# A nanobody against a recombinase family protein

Target, a recombinase family protein from Eubacteriales: MRDKKRCWLYGRVASPDKRALENQMNYLRSFAEKYQLNVVGESQDEASGLTLDRPGLNDFLEAVRQGRADTLLTKDLTRLGRDTMQTAAWITQLNTSGVGVFSVTDLIFWGL

Starting nanobody, numbered sequentially rather than by an antibody scheme: EVQLVESGGGLVQAGGSLRLSCVASGIDADGSINAWYRQPPGNERDWVATILEDNTHEADSVKGRFTVSRDNAKNTLYLQMNSLEPEDTATYYCWDFVNQIWGQGTLVTVSS

All structures and binding effects here are computed, not measured.

## Trial 1: Thr50Tyr and Phe97Glu

The binder's Thr50, in CDR2, touches target Leu107 and hydrogen-bonds to its backbone, while Phe97, in CDR3, rests against target Leu37 and Phe109. The predicted effect of swapping them for tyrosine and glutamate is unfavorable, so the starting design remains the incumbent. The variant cannot be placed reliably on the target. Crowding at position 50 or a charge among hydrophobic side chains could be responsible.

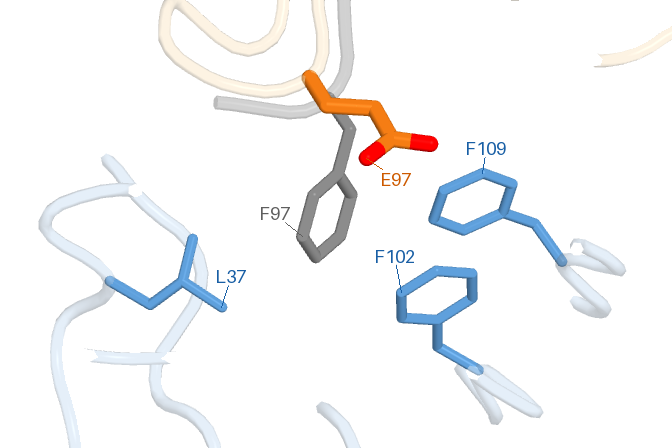
Phe97Glu, overlaid on the earlier pose, with the old side chain gray, the new one orange, and target Leu37, Phe102 and Phe109 blue. Dashes in these pictures mark polar contacts in a single prediction; only those that persist from model to model count as bonds in the text.

## Trial 2: Gly31Glu and His57Asn

Gly31 in CDR1 grazes target Tyr35. His57 in CDR2 hydrogen-bonds to the backbone of target Asp106 and contacts Leu107 and Ile108. Under these swaps, predicted affinity rises, and both are carried forward. Glu31 remains peripheral, and Asn57 keeps the hydrogen bond without the packing. Binder Thr50 gains target Phe109, while binder Tyr37 loses target Leu112. The histidine ring seems dispensable, though neither swap can be credited alone.

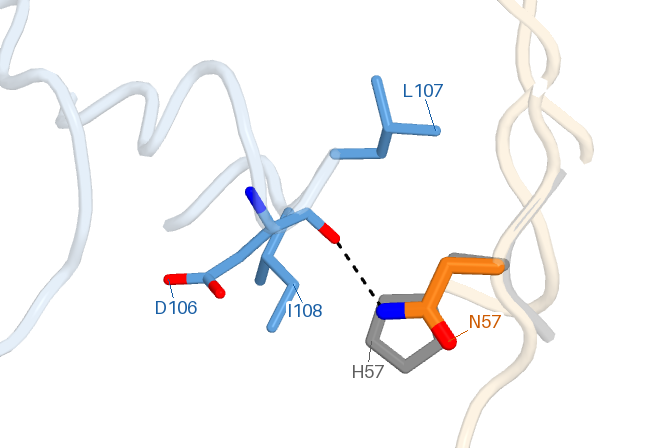
His57Asn beside target Asp106, Leu107 and Ile108.

## Trial 3: Glu53Trp

Glu53 in CDR2 forms a salt bridge with target Lys34 and a hydrogen bond to target Tyr35. For tryptophan, the predicted outcome is a large loss of affinity, and the incumbent stays. No dependable binding arrangement emerges, plausibly because a bulky, neutral ring cannot replace the carboxylate's polar interactions.

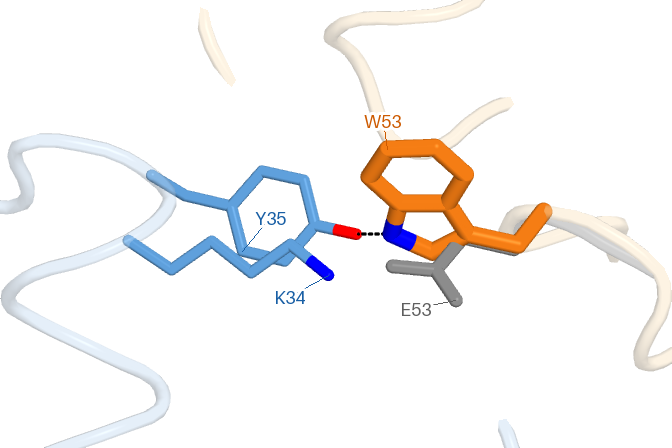
Glu53Trp beside target Lys34 and Tyr35.

## Trial 4: Asn99Asp

Asn99 in CDR3 only brushes target Met1 and Arg2. The computed effect of aspartate on binding is unfavorable, so asparagine stays. Asp99 makes no lasting contact, and binder Thr50 loses target Phe109. A nearby arginine evidently does not guarantee a salt bridge.

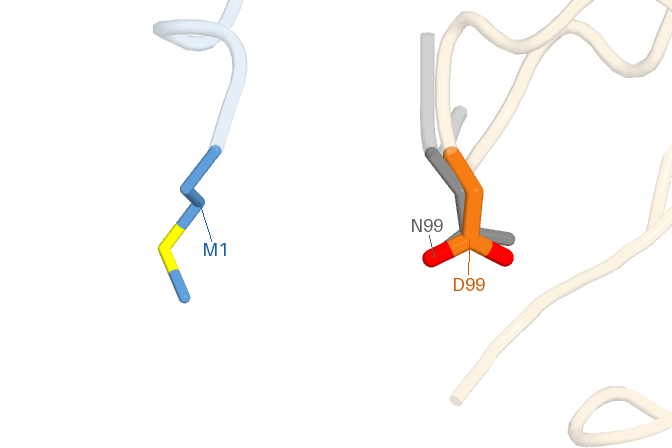
Asn99Asp near target Met1.

## Trial 5: Thr56Ile

Thr56 in CDR2 lightly touches target Leu107. Under Thr56Ile, modelled affinity falls, and the swap is dropped. Isoleucine engages Leu107 no further, and binder Thr50 loses target Phe109. The added hydrophobic surface probably finds little to cover.

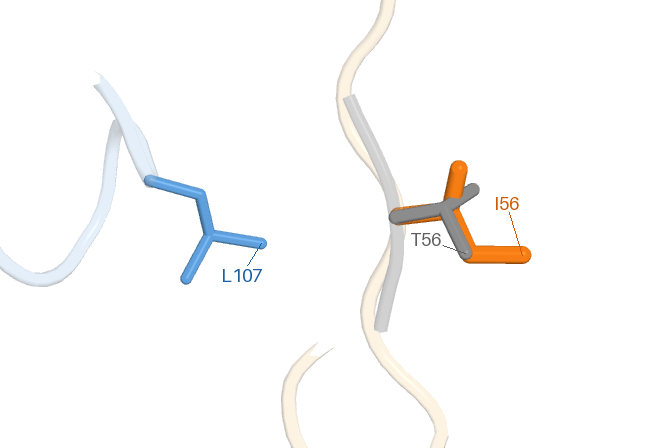
Thr56Ile near target Leu107.

## Trial 6: Phe97Met

In the incumbent, Phe97 lies against target Lys5, Leu37 and Phe109. For methionine, the prediction is essentially unchanged affinity, and phenylalanine stays. Met97 reaches target Phe31, Tyr35, Leu37, Phe102 and Phe109. Contacts elsewhere come and go, with binder Glu53 losing its hydrogen bond to Tyr35. The patch appears to accept a flexible hydrophobic residue, with gains offsetting losses.

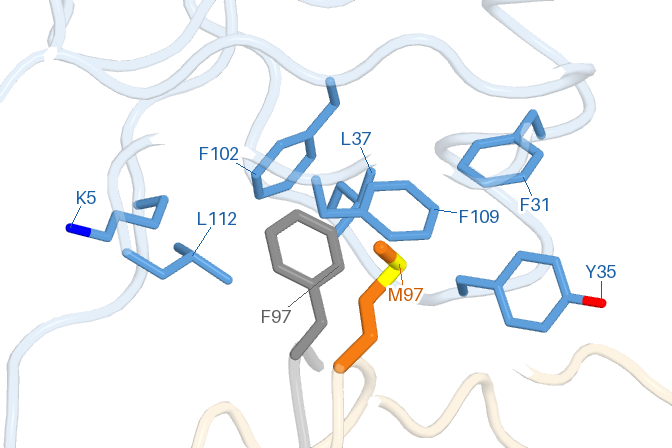
Phe97Met among target residues including Phe31, Tyr35, Leu37, Phe102 and Phe109.

## Trial 7: Gln100Glu

Gln100 in CDR3 leans on target Lys5. The predicted effect of glutamate on binding is unfavorable, leaving the incumbent in place. Glu100 nevertheless contacts target Lys4 and Lys5 and makes hydrogen bonds involving backbone atoms with Arg2 and Lys5, while binder Thr50 loses target Phe109. The richer local contacts do not explain the decline.

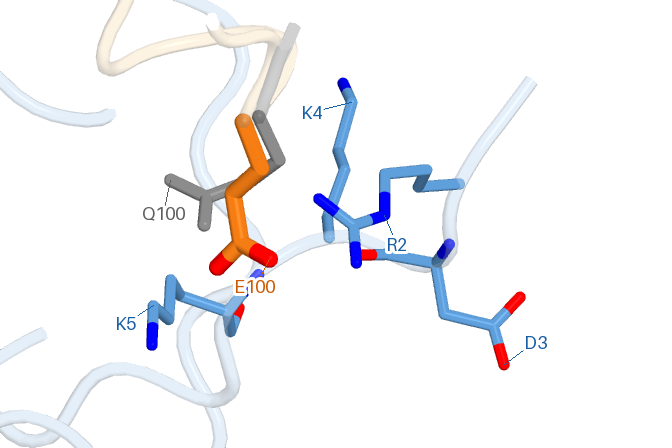
Gln100Glu beside target Arg2, Asp3, Lys4 and Lys5.

## Trial 8: Asn99Lys

Binder Asn99, at the fringe of target Met1 and Arg2, becomes positively charged. Under this swap, predicted affinity moves downward, and the incumbent holds. Lys99 finds no stable partner, and binder Thr50 again loses target Phe109. Since both charges fare poorly, simple electrostatic repulsion is an unlikely common explanation.

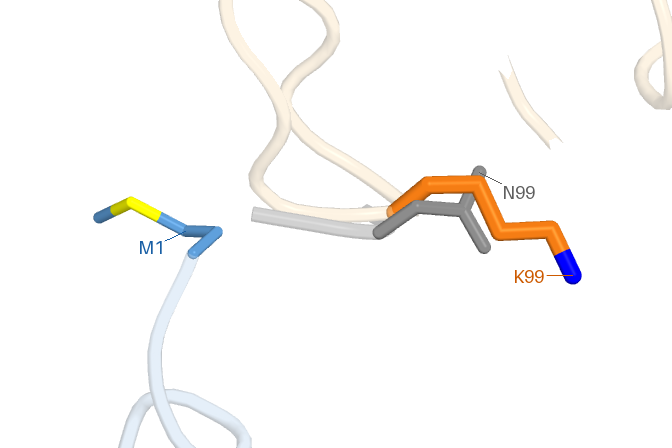
Asn99Lys near target Met1.

## Trial 9: Leu52Val

Leu52 in CDR2 sits against target Phe31, Tyr35 and Leu107. For valine, the predicted outcome is a large gain of affinity, making this variant the incumbent. Val52 keeps Tyr35 and Leu107 but releases Phe31. Binder Ala35 now meets target Phe109, and binder Tyr37 contacts target Leu112 and hydrogen-bonds to the Gly111 backbone. Binder Thr50 and Val98 lose their packing with target Phe109 and Tyr35, respectively. The shorter side chain may let the surrounding surface settle more snugly.

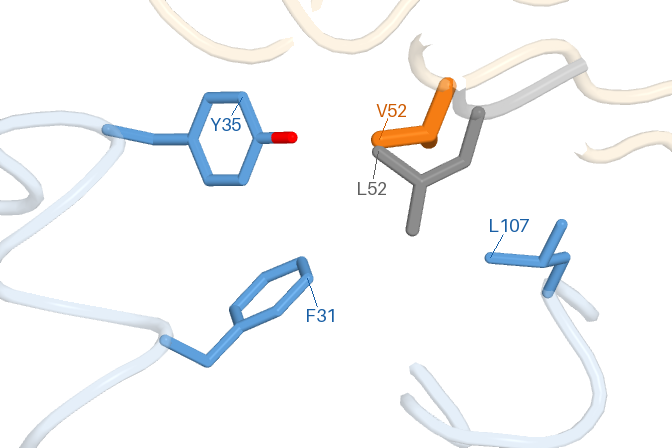
Leu52Val beside target Phe31, Tyr35 and Leu107.

## Trial 10: Ile33Pro and Val98Thr

Ile33 in CDR1 nestles among target Phe31, Tyr35 and Phe109, while Val98 in CDR3 skims target Lys4, Tyr35 and Leu37. The computed effect of the two swaps is strongly unfavorable, and neither is kept. The complex cannot be modelled with confidence. Proline could distort the loop and disrupt its fit to the aromatic rings, but its share is not isolated.

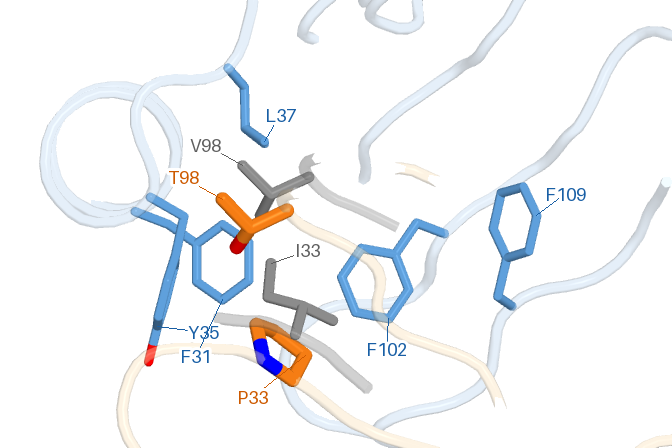
Ile33Pro and Val98Thr with target Phe31, Tyr35, Leu37, Phe102 and Phe109.

## Trial 11: Val98Thr

Binder Val98, in marginal contact with target Lys4, Tyr35 and Leu37, now changes alone. Under Val98Thr, predicted affinity drops sharply, so valine stays. Thr98 makes the same faint contacts, but others shift: binder Tyr37 loses its bond to target Gly111, binder Trp102 leaves target Leu112, and binder Phe97 trades target Thr71 for Leu112. A hydroxyl may suit this partly hydrophobic edge poorly, although local contacts hardly explain so large a loss.

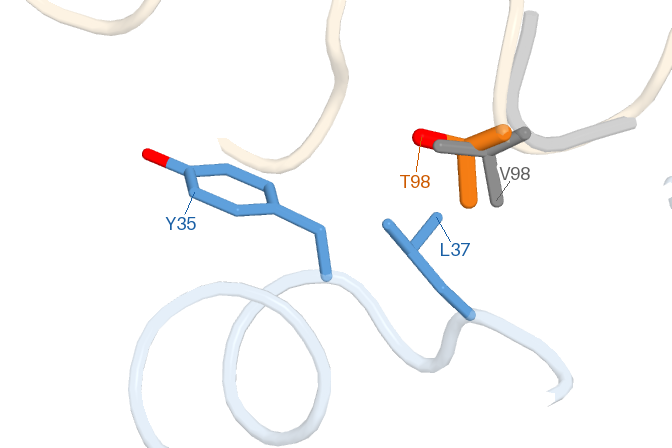
Val98Thr near target Tyr35 and Leu37.

## Trial 12: Val98Thr and Asn99Gln

The same Val98 swap is paired with a lengthening of binder Asn99, which grazes target Arg2. The predicted outcome is a loss of affinity, and the incumbent stands. Thr98 now hydrogen-bonds to the backbone of target Tyr35 and contacts Leu37, while Gln99 remains peripheral. Satisfying the hydroxyl may explain why the loss is milder than with Val98Thr alone.

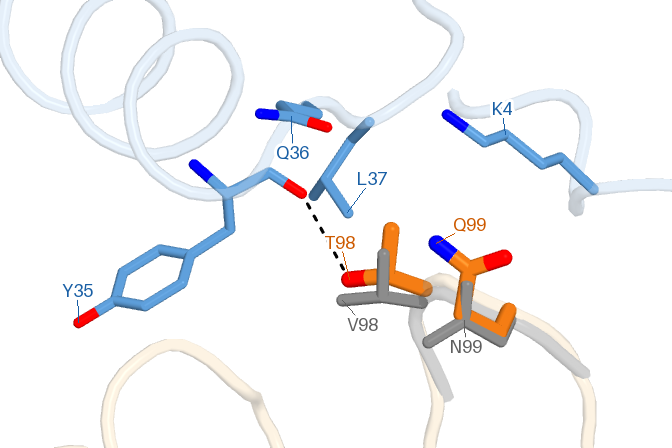
Val98Thr and Asn99Gln with target Lys4, Tyr35, Gln36 and Leu37.

## Trial 13: Trp95Phe

Trp95 in CDR3 presses against target Phe109 and Leu112. The modelled effect of phenylalanine on binding is unfavorable, so tryptophan is retained. Phe95 has no persistent target contact, and binder Phe97 loses target Thr71. The smaller ring probably cannot span the gap.

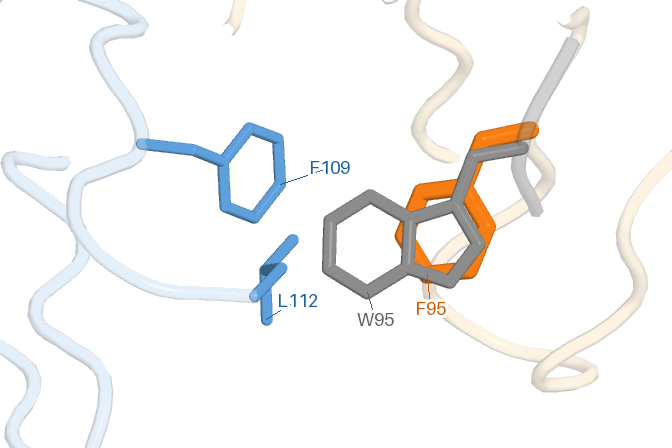
Trp95Phe near target Phe109 and Leu112.

## Trial 14: Asn99Gln

Binder Asn99, just within reach of target Arg2, is lengthened on its own. Under this swap, computed affinity declines, and the incumbent stays. Gln99 merely brushes target Met1 and Arg2, while binder Ala35 loses target Phe109 and binder Tyr37 its bond to target Gly111. With aspartate, lysine and glutamine all unfavorable, asparagine may help shape the loop.

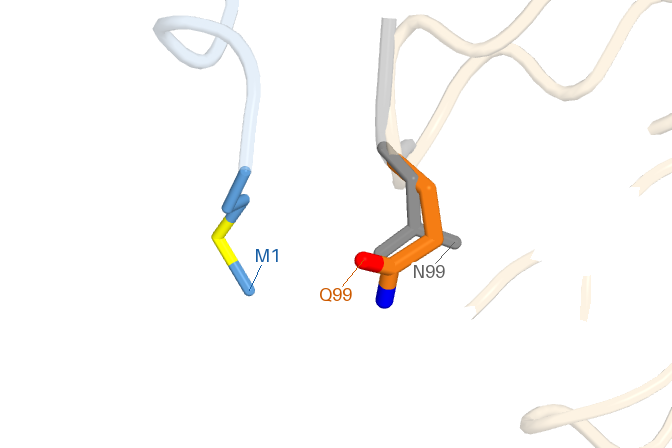
Asn99Gln near target Met1.

## Trial 15: Gln100Asn

The incumbent's Gln100 rests on target Lys4 and Lys5. For asparagine, the predicted outcome is a gain of affinity, and the swap is carried forward. Asn100 keeps both lysines, adds target Arg2 and hydrogen-bonds to the Asp3 backbone. Binder Tyr37 gains a bond to the backbone of target Leu112. A short, neutral amide seems to fit this loop better than glutamine or glutamate.

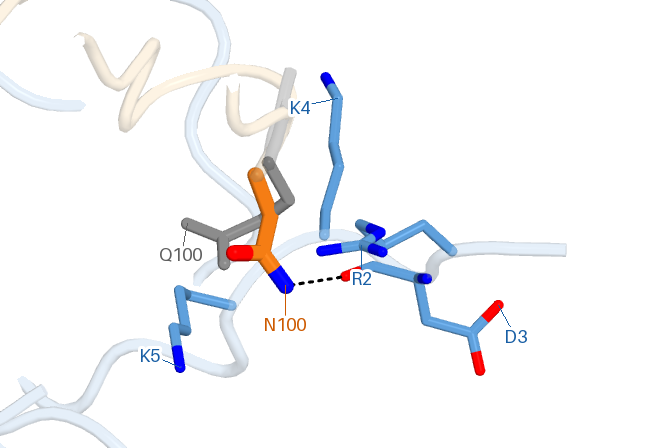
Gln100Asn beside target Arg2, Asp3, Lys4 and Lys5.

## Trial 16: Asn55Met

Asn55 in CDR2 makes glancing contact with target Leu107. The predicted effect of methionine on binding is about neutral, and the incumbent is kept. Met55 is equally marginal, suggesting that this position contributes little.

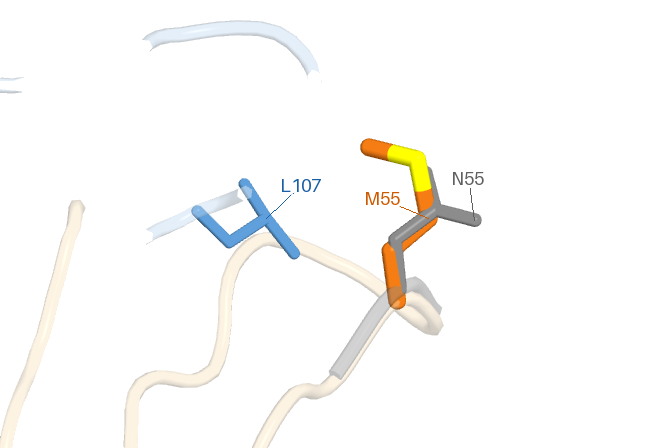
Asn55Met near target Leu107.

## Trial 17: Ser32Asn and Asn100Met

Ser32 in CDR1 skims target Tyr35, while binder Asn100 engages the target loop from Arg2 to Lys5. Under these swaps, predicted affinity falls steeply, and both are discarded. Asn32 stays peripheral, but Met100 retains only Lys5. Among other shifts, binder Asn99 bonds to target Arg2, and binder Ala35 and Trp47 lose target Phe109. Losing the amide at position 100 is a plausible cause, though Ser32Asn may contribute.

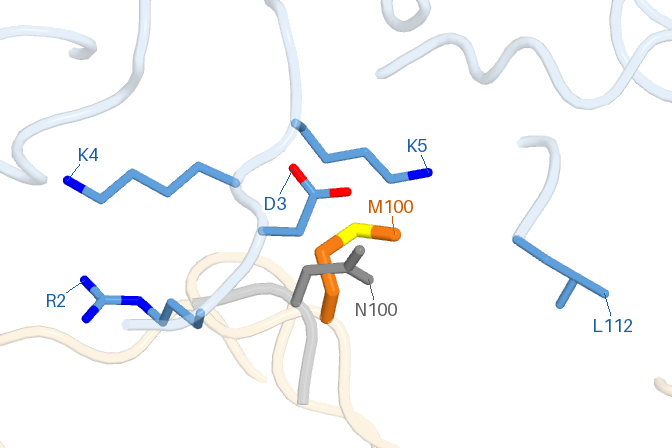
Asn100Met with target Arg2, Asp3, Lys4, Lys5 and Leu112.

## The resulting design

The best design carries Gly31Glu, Leu52Val, His57Asn and Gln100Asn. Its interface is modelled with confidence, and its predicted binding is far better than the starting nanobody's.

Final sequence: EVQLVESGGGLVQAGGSLRLSCVASGIDADESINAWYRQPPGNERDWVATIVEDNTNEADSVKGRFTVSRDNAKNTLYLQMNSLEPEDTATYYCWDFVNNIWGQGTLVTVSS

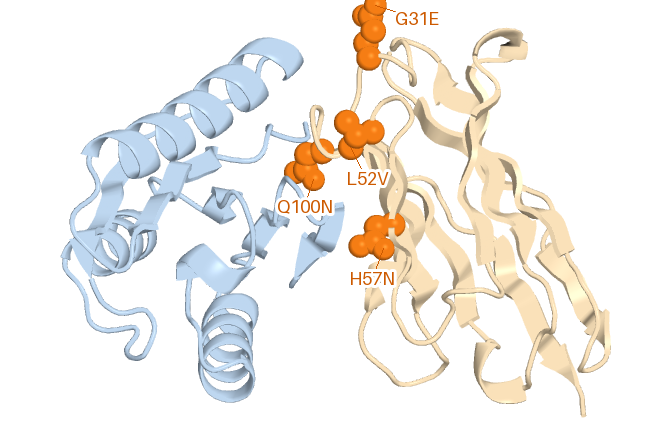
The final complex, with the target pale blue, the binder pale orange and the swapped side chains as orange spheres.

## What this target wants

The predictions favor hydrophobic cover over target Phe31, Tyr35, Leu37, Leu107, Phe109 and Leu112. On the binder, that means isoleucine at 33, compact valine at 52, large tryptophan at 95, and phenylalanine or methionine at 97, supported by framework Tyr37, Trp47 and Trp102.

Around this core, they favor well-placed polar groups. Binder Glu53 pairs with target Lys34, while the short side chains of binder Thr50, Asn57 and Asn100 bond to the target backbone at Leu107, Asp106 and Asp3, respectively.

They disfavor tryptophan at binder position 53, isoleucine at 56, a smaller ring at 95 and glutamate at 100. They also favor keeping binder Val98 and Asn99: a residue with little direct contact is not necessarily free to change.